Engineer: The target is a bacterial nuclear transport factor 2 family protein.

Target sequence: METMDSLTAATADLMHRFNQVFLQHDATTLSSMIAQDCVIEKINPAPDGDRCVGRDACIALWTEIATAPGTHFDLEETCAMGNRAIIRWRFWSNEGTSIRGVNLMRVRDGLIVEAMGYVKGA

Starting minibinder sequence: DNRKQKVADVLKKGASLTDDEGFEEGRELYFNEYFPKAKKLYDEALEIEASDLSEEEKEKEIEKLLEKAEKLRDEFEKIVEEYKKKKAAQ

This is the structural model for those sequences.
Amino acid sequence: METMDSLTAATADLMHRFNQVFLQHDATTLSSMIAQDCVIEKINPAPDGDRCVGRDACIALWTEIATAPGTHFDLEETCAMGNRAIIRWRFWSNEGTSIRGVNLMRVRDGLIVEAMGYVKGA
Amino acid sequence: DNRKQKVADVLKKGASLTDDEGFEEGRELYFNEYFPKAKKLYDEALEIEASDLSEEEKEKEIEKLLEKAEKLRDEFEKIVEEYKKKKAAQ
């Protein structure tokens, strides 16, 4: 599918399924979502964030985040157009503190290839 | 091919200007300079198509959005070219 509408719909569907991993603390479906060459640009350390490279590493990182005890996400907004999307989120620690951030997402062939994380500064 | 698709096609061409594999900085440039404006135009076109407007009114409104989308694409192309020129000069 190559129309903007079909690409946007596919991207939006993938983002919905990706978001459910974190909302439900269930990372079992990540294996079907992540490209072999996926890269995550992490929110830390400052200033640039570390890079997590490759499918297995990205699945491991997101699994750890999604299943961390006592934490949760509020998914504040997800918008998609074409093969790109923005996810705005708030993360709540197990101590009840929170940070707000955004992921810039890129997809290809129904799989996540890139996620760049940014957070509100101090 | 419908009229909204023309807007979508123009916006898709603009989005591809930063798709080069060797242009990782294009990710932020796309987000900062293009995506929010392009998404707004795309959503407005969808809203017009879903509205109670007559077919003639929808056509007129979509043509306005097409013009805006073309201007946005052209402006973004200039921004991308200026950015690549600056980077090459270091």

Analyst: All the structures and binding outcomes we discuss come from computation, and none is measured.

Engineer: The first trial is A38V, in the binder's second helix. What happens?

Analyst: Predicted affinity falls sharply. Binder Ala38 rests against target Met81, whereas the valine variant cannot be placed reliably on the target. Valine adds branched bulk close to the backbone and suits a helix less well, so it may crowd a spot that fits only a small side chain. The starting design remains the baseline.

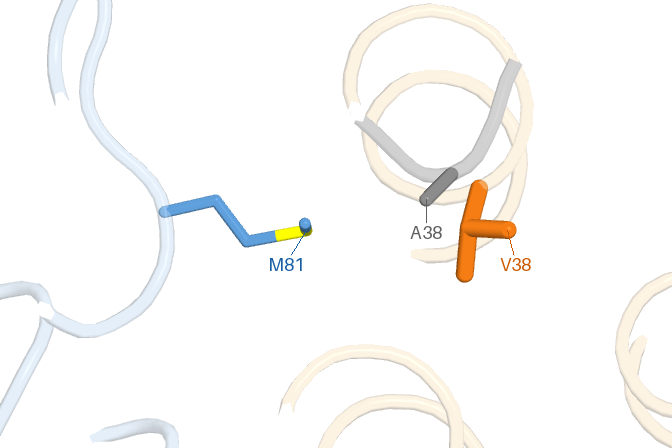
A38V, overlaid on the baseline pose beside target Met81, with the old side chain gray, the new one orange and target residues blue. In every panel, a dashed line is a polar contact in that particular model; some don't hold up in repeat predictions, and the text doesn't count them.

Engineer: What about Y30S, in the same helix?

Analyst: It is predicted to be strongly deleterious. Binder Tyr30 lies against target Arg84, and with serine no dependable binding arrangement emerges. An aromatic ring offers a broad face to arginine's long side chain, which serine is probably too small to match. Tyr30 stays.

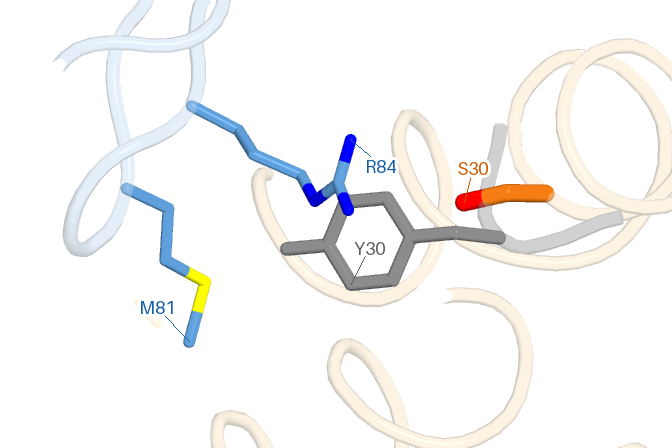
Y30S, shown with target Met81 and Arg84.

Engineer: How does F31L fare?

Analyst: Predicted affinity decreases greatly. Binder Phe31 touches Ile86 and Leu104, a hydrophobic patch on the target's strands. The leucine variant's placement is uncertain, so I can't describe its contacts. Since leucine is also hydrophobic, the result suggests that the ring's size and flat shape matter here.

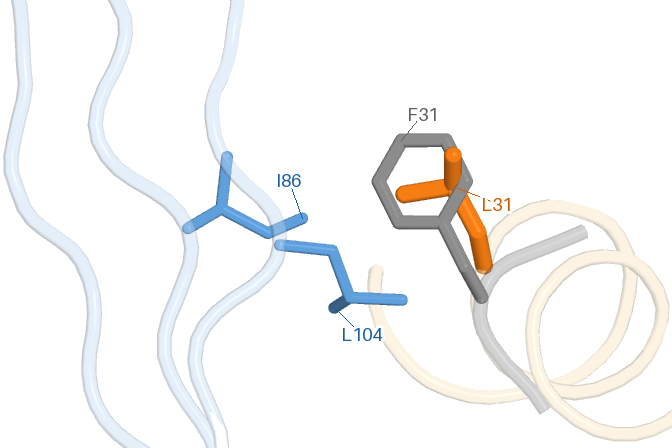
F31L, shown with target Ile86 and Leu104.

Engineer: And D19T, in the binder's first helix?

Analyst: There is a large fall in predicted affinity. Binder Asp19 forms a salt bridge with target Arg84, and the threonine variant yields no trustworthy complex. Threonine can hydrogen-bond but has no negative charge, so losing the charge pair is a plausible cause. The baseline is unchanged.

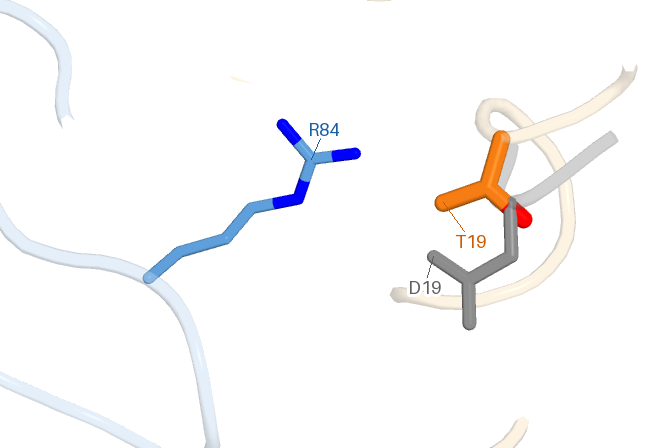
D19T, shown with target Arg84.

Engineer: What does R27M do in the second helix?

Analyst: Predicted affinity rises, and this becomes the baseline. Binder Arg27 makes salt bridges with target Glu41 and Glu114 and touches Met116, but also sits near the like charge of target Arg51. Met27 instead nestles against target Arg84, Leu104, Met105, Arg106, Glu114 and Met116. A flexible, uncharged chain may suit this mixture of hydrophobic residues and arginines well enough to outweigh the lost salt bridges.

Elsewhere, binder Thr18 gains a hydrogen bond to target Arg84, while binder Phe31 and Lys39 gain contact with target Ala85 and Cys79, respectively. Those adjustments may contribute too.

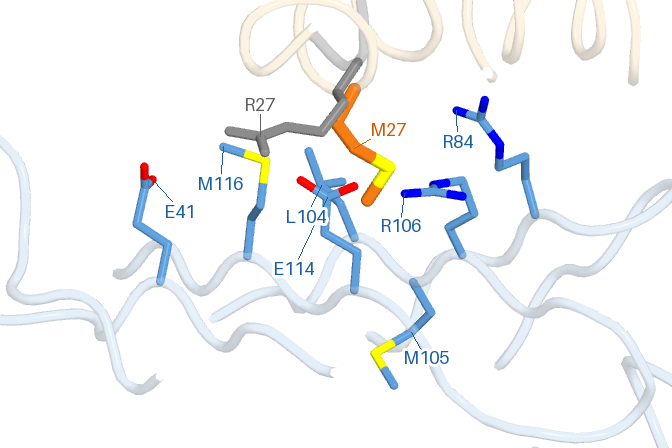
R27M, shown with target Glu41, Arg84, Leu104, Met105, Arg106, Glu114 and Met116.

Engineer: On that baseline, what comes of F31M?

Analyst: Predicted affinity falls steeply. Binder Phe31 now sits against target Arg84, Ala85, Ile86 and Leu104, while the methionine variant has no reliable placement. As with leucine, hydrophobicity alone seems insufficient, perhaps because a flexible chain cannot fill the space as a rigid ring does.

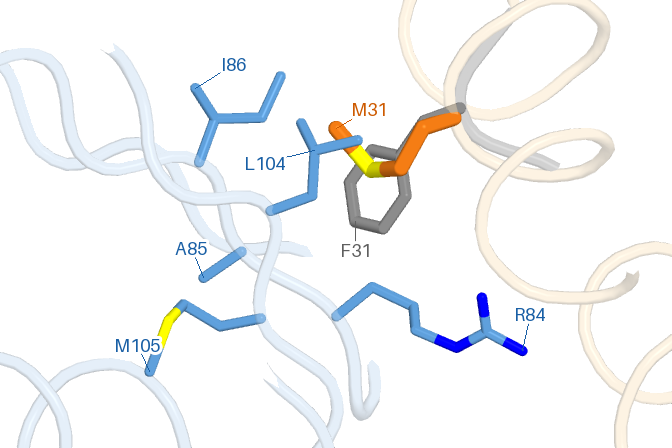
F31M, overlaid on the baseline pose among target Arg84, Ala85, Ile86, Leu104 and Met105.

Engineer: What about F35A, one helical turn along?

Analyst: That replacement is predicted to be highly deleterious. Binder Phe35 covers target Cys79, Met81, Arg84 and Ile86. The alanine variant's complex is too uncertain to interpret, but trimming a ring to a methyl group would probably leave much of this largely nonpolar surface uncovered. Phe35 is retained.

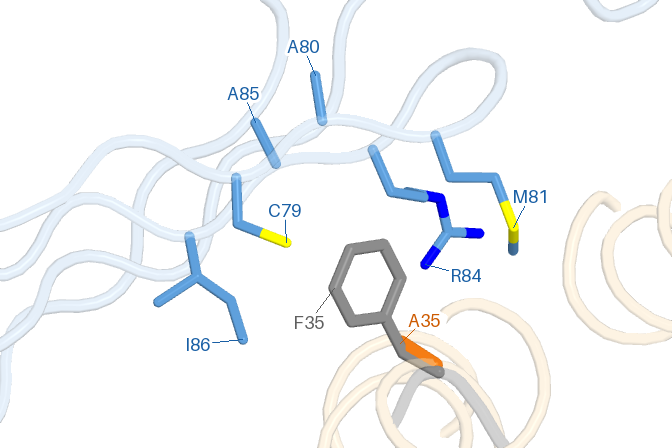
F35A, overlaid on the baseline pose near target Cys79, Met81, Arg84 and Ile86.

Engineer: What is the outcome for F31K?

Analyst: Predicted affinity decreases sharply. The ring's contacts with target Arg84, Ala85, Ile86 and Leu104 give way to a complex with no well-defined arrangement. Lysine would remove the ring and bring a positive charge to a hydrophobic patch beside an arginine, both likely to be costly.

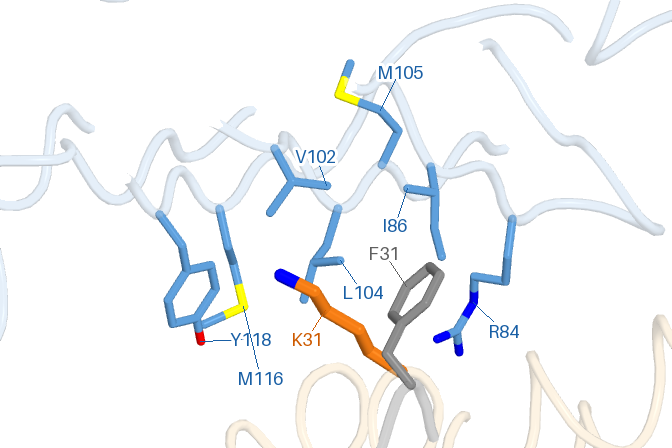
F31K, overlaid on the baseline pose with nearby target residues including Arg84, Ile86 and Leu104.

Engineer: How does M27E compare with the baseline?

Analyst: It is predicted to be roughly neutral, so Met27 stays. Binder Glu27 forms salt bridges with target Arg84 and Arg106 and still touches Met116. However, it gives up methionine's contacts with target Leu104 and Met105 and approaches the negative Glu114. The bond from binder Thr18 to target Arg84 also goes, as does the contact of binder Lys39 with target Cys79. The gains and losses appear to cancel, so this position need not be hydrophobic.

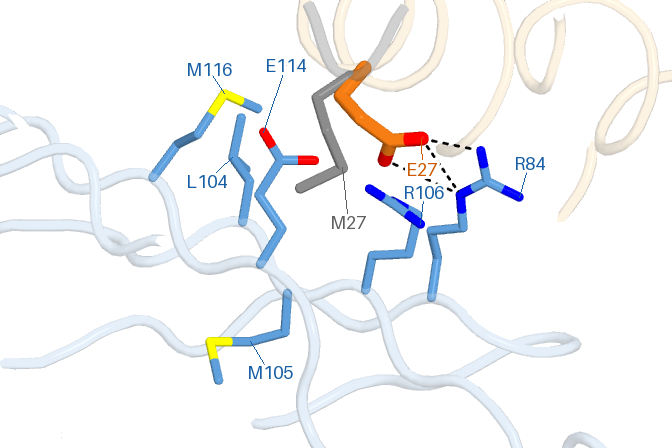
M27E, shown with target Arg84, Leu104, Met105, Arg106, Glu114 and Met116.

Engineer: And Y42F, farther along the second helix?

Analyst: Predicted affinity decreases. Binder Tyr42 leans on target Met4 and Met81 and hydrogen-bonds to target Asp5. Phenylalanine keeps the methionine contacts but has no hydroxyl for that bond, which is the likely cost. The baseline keeps tyrosine.

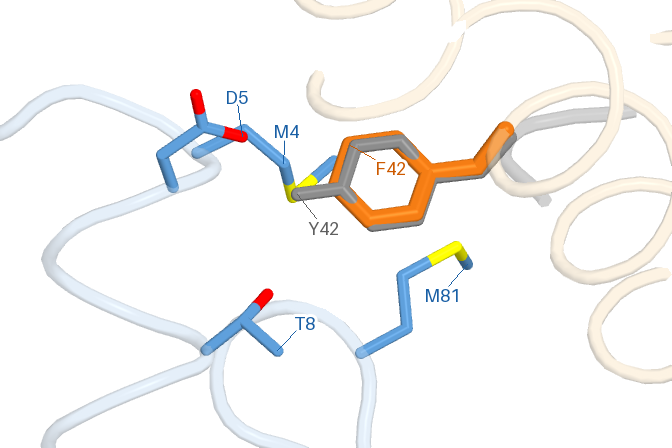
Y42F, shown with target Met4, Asp5, Thr8 and Met81.

Engineer: What happens with K4H, in the first helix?

Analyst: Predicted affinity increases, and the baseline now carries K4H/R27M. Binder Lys4 forms a salt bridge with target Asp5, whereas His4 hydrogen-bonds to that residue and rests against it. Binder Lys12 also gains contact with target Leu7, and binder Tyr42 with target Thr8. The more compact histidine may let the binder settle more snugly against this target helix while keeping a polar link to it.

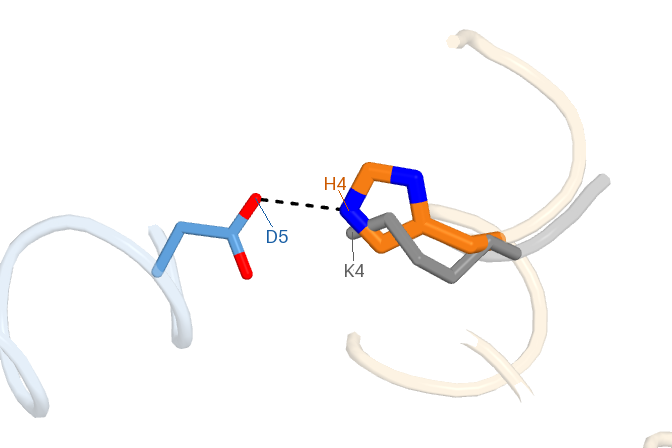
K4H, shown with target Asp5.

Engineer: What about E21D, in the loop between those binder helices?

Analyst: Predicted affinity is essentially unchanged. Both binder Glu21 and Asp21 form salt bridges with target Arg106 and Arg108, and both lie near the like-charged target Asp37. Binder Tyr42 loses its contact with target Thr8, with little apparent effect. The shorter acid seems to reach the arginines adequately, but it offers no advantage, so Glu21 stays.

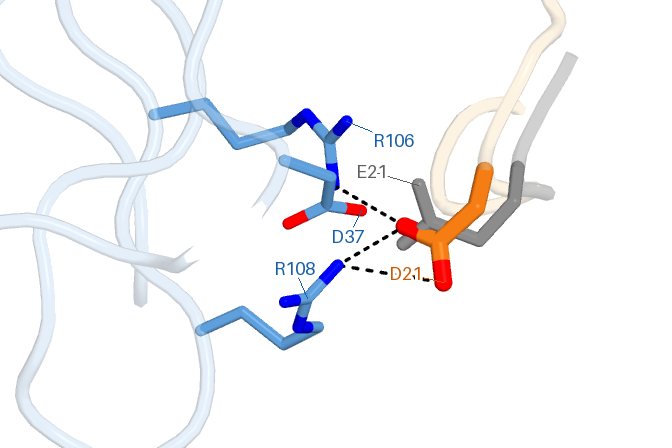
E21D, shown with target Asp37, Arg106 and Arg108.

Engineer: How does the F31N trial turn out?

Analyst: Predicted affinity falls a long way. Binder Asn31 still touches target Leu104 but lacks phenylalanine's contacts with Arg84, Ala85 and Ile86. A small polar amide is probably a poor cover for this patch.

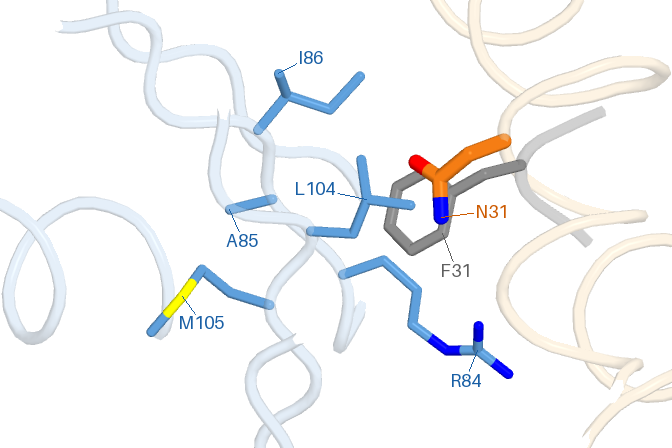
F31N, shown with target Arg84, Ala85, Ile86, Leu104 and Met105.

Engineer: And M27F?

Analyst: It is predicted to be strongly deleterious. Binder Met27 fits among target Arg84, Leu104, Met105, Arg106, Glu114 and Met116, but the phenylalanine variant cannot be positioned with any certainty. Since methionine and glutamate perform alike, I infer that this site accommodates an unbranched, flexible chain of moderate length more easily than a broad ring.

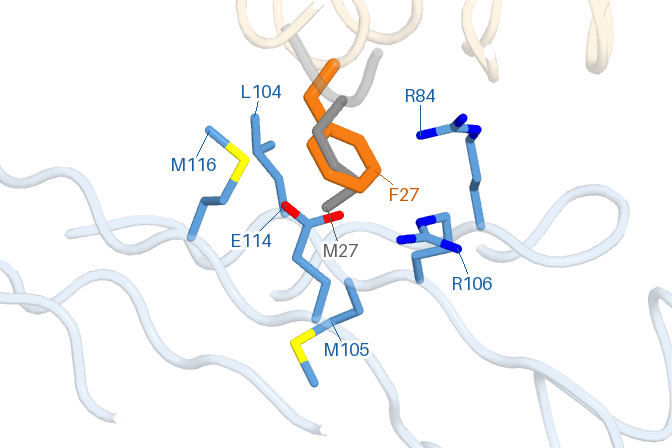
M27F, shown with target Arg84, Leu104, Met105, Arg106, Glu114 and Met116.

Engineer: What does F31D give?

Analyst: A large decrease in predicted affinity. Of the ring's partners on the target, binder Asp31 keeps only Leu104, and binder Lys39 loses touch with target Cys79. Besides the lost packing, there is probably a penalty for partly shielding a carboxylate from water against a nonpolar surface.

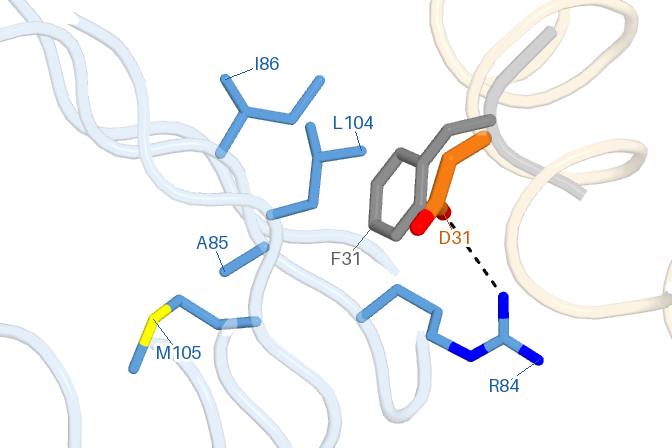
F31D, shown with target Arg84, Ala85, Ile86, Leu104 and Met105.

Engineer: What does Y42F do now that the binder has His4?

Analyst: Predicted affinity falls again. Binder Phe42 preserves tyrosine's contacts with target Met4, Thr8 and Met81 but loses the hydrogen bond to Asp5. Getting this result on both baselines supports a role for the hydroxyl, even when binder His4 also bonds to that aspartate.

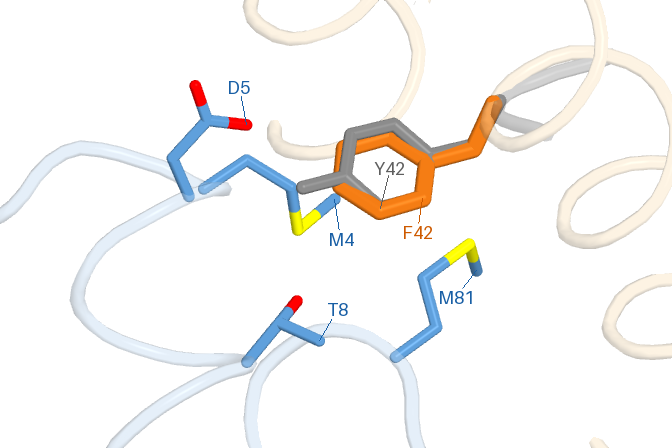
Y42F in the His4 binder, shown with target Met4, Asp5, Thr8 and Met81.

Engineer: How about F31Y?

Analyst: Predicted affinity decreases greatly. Binder Tyr31 keeps the ring's contacts with target Arg84, Ala85, Ile86 and Leu104, and adds hydrogen bonds to the backbone of Ala85 and Met105. Meanwhile, binder Met27 loses contact with target Arg84, and binder Tyr42 with target Thr8. These changes don't readily explain so large a fall. Accommodating the hydroxyl might strain the fit, but that is speculation.

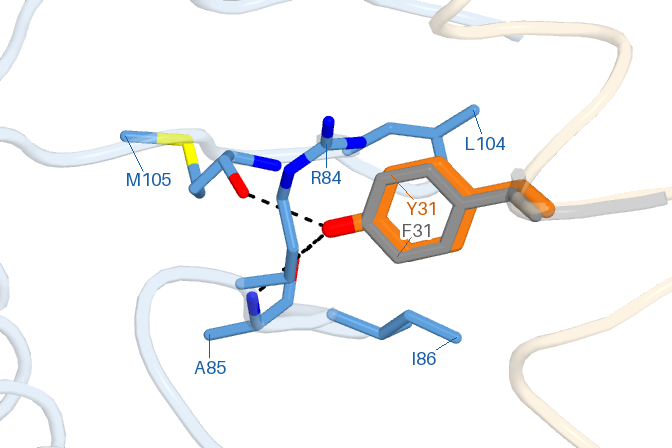
F31Y, shown with target Arg84, Ala85, Ile86, Leu104 and Met105.

Engineer: What is the prediction for F31R?

Analyst: It is predicted to be severely deleterious. Binder Phe31 has a defined seat on the target's strands, while the arginine variant has no convincing placement. Arginine has a flat end, but its length and positive charge probably suit neither target Ile86 and Leu104 nor the neighboring Arg84.

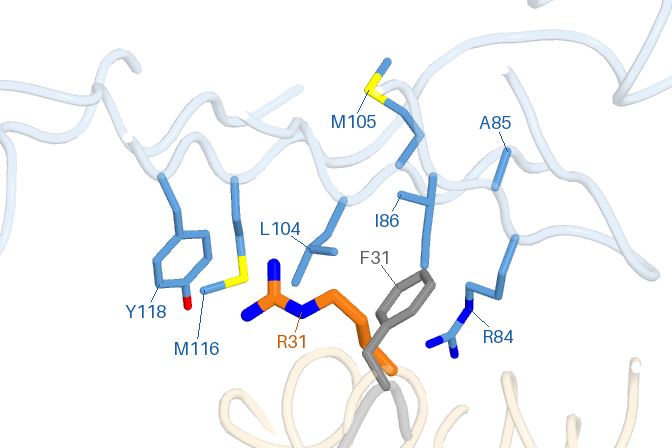
F31R, overlaid on the baseline pose with nearby target residues including Arg84, Ile86 and Leu104.

Engineer: And Y42L?

Analyst: Predicted affinity falls sharply, so the baseline stands. Binder Leu42 touches only target Met81, losing tyrosine's contacts with Met4 and Thr8 and its hydrogen bond to Asp5. The fall is larger than with phenylalanine, suggesting that the ring's reach toward the target helix matters in addition to the hydroxyl.

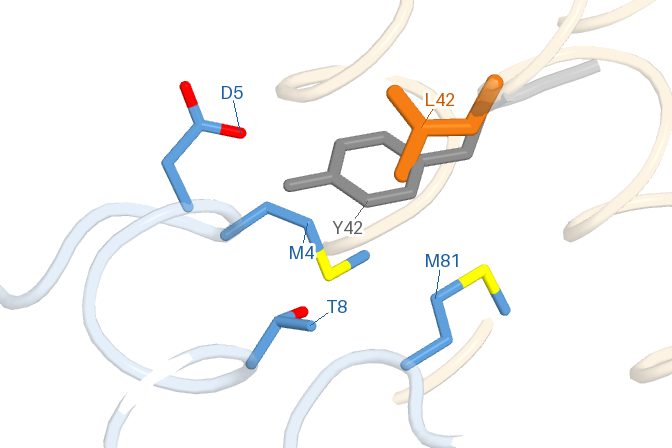
Y42L, shown with target Met4, Asp5, Thr8 and Met81.

Engineer: Which design is best overall?

Analyst: The one carrying K4H/R27M. Its predicted affinity is far higher than the starting design's, and its interface is modelled with confidence.

Final sequence: DNRHQKVADVLKKGASLTDDEGFEEGMELYFNEYFPKAKKLYDEALEIEASDLSEEEKEKEIEKLLEKAEKLRDEFEKIVEEYKKKKAAQ

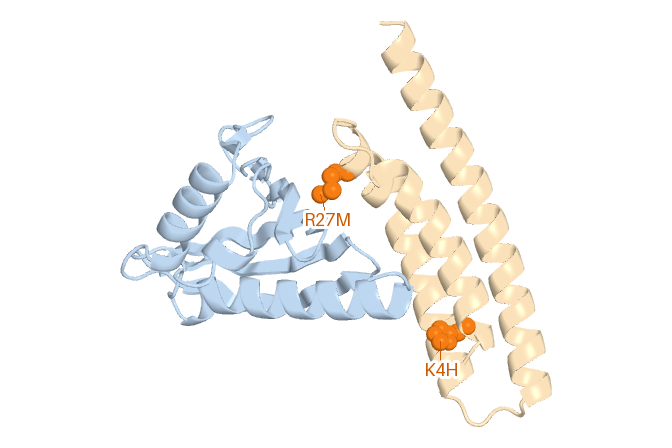
The whole final complex, with the target pale blue, the binder pale orange and the K4H/R27M side chains as orange spheres.

Engineer: What does this target want from a binder?

Analyst: The predictions favor a helix that lays aromatic side chains across the target's strands. Binder Phe31 covers target Ile86 and Leu104, binder Phe35 spans target Cys79, Met81 and Ile86, and binder Tyr30 flanks target Arg84. Next to target Met81, they favor the small binder Ala38 over valine. At binder position 27 they favor a flexible, medium-length chain, with methionine and glutamate about equal.

Toward the target helix, they favor binder His4 and Tyr42, both hydrogen-bonded to target Asp5. Acidic groups complement the target's arginines: binder Asp19 pairs with target Arg84, and either acid at binder position 21 pairs with target Arg106 and Arg108.

Within the binder, the predictions argue against shrinking the aromatic residues, removing Asp19's charge or Tyr42's hydroxyl, and placing arginine or phenylalanine at position 27. Most consistently, they favor leaving Phe31 alone, since every replacement tried there sharply lowers predicted affinity, even tyrosine with its added hydrogen bonds.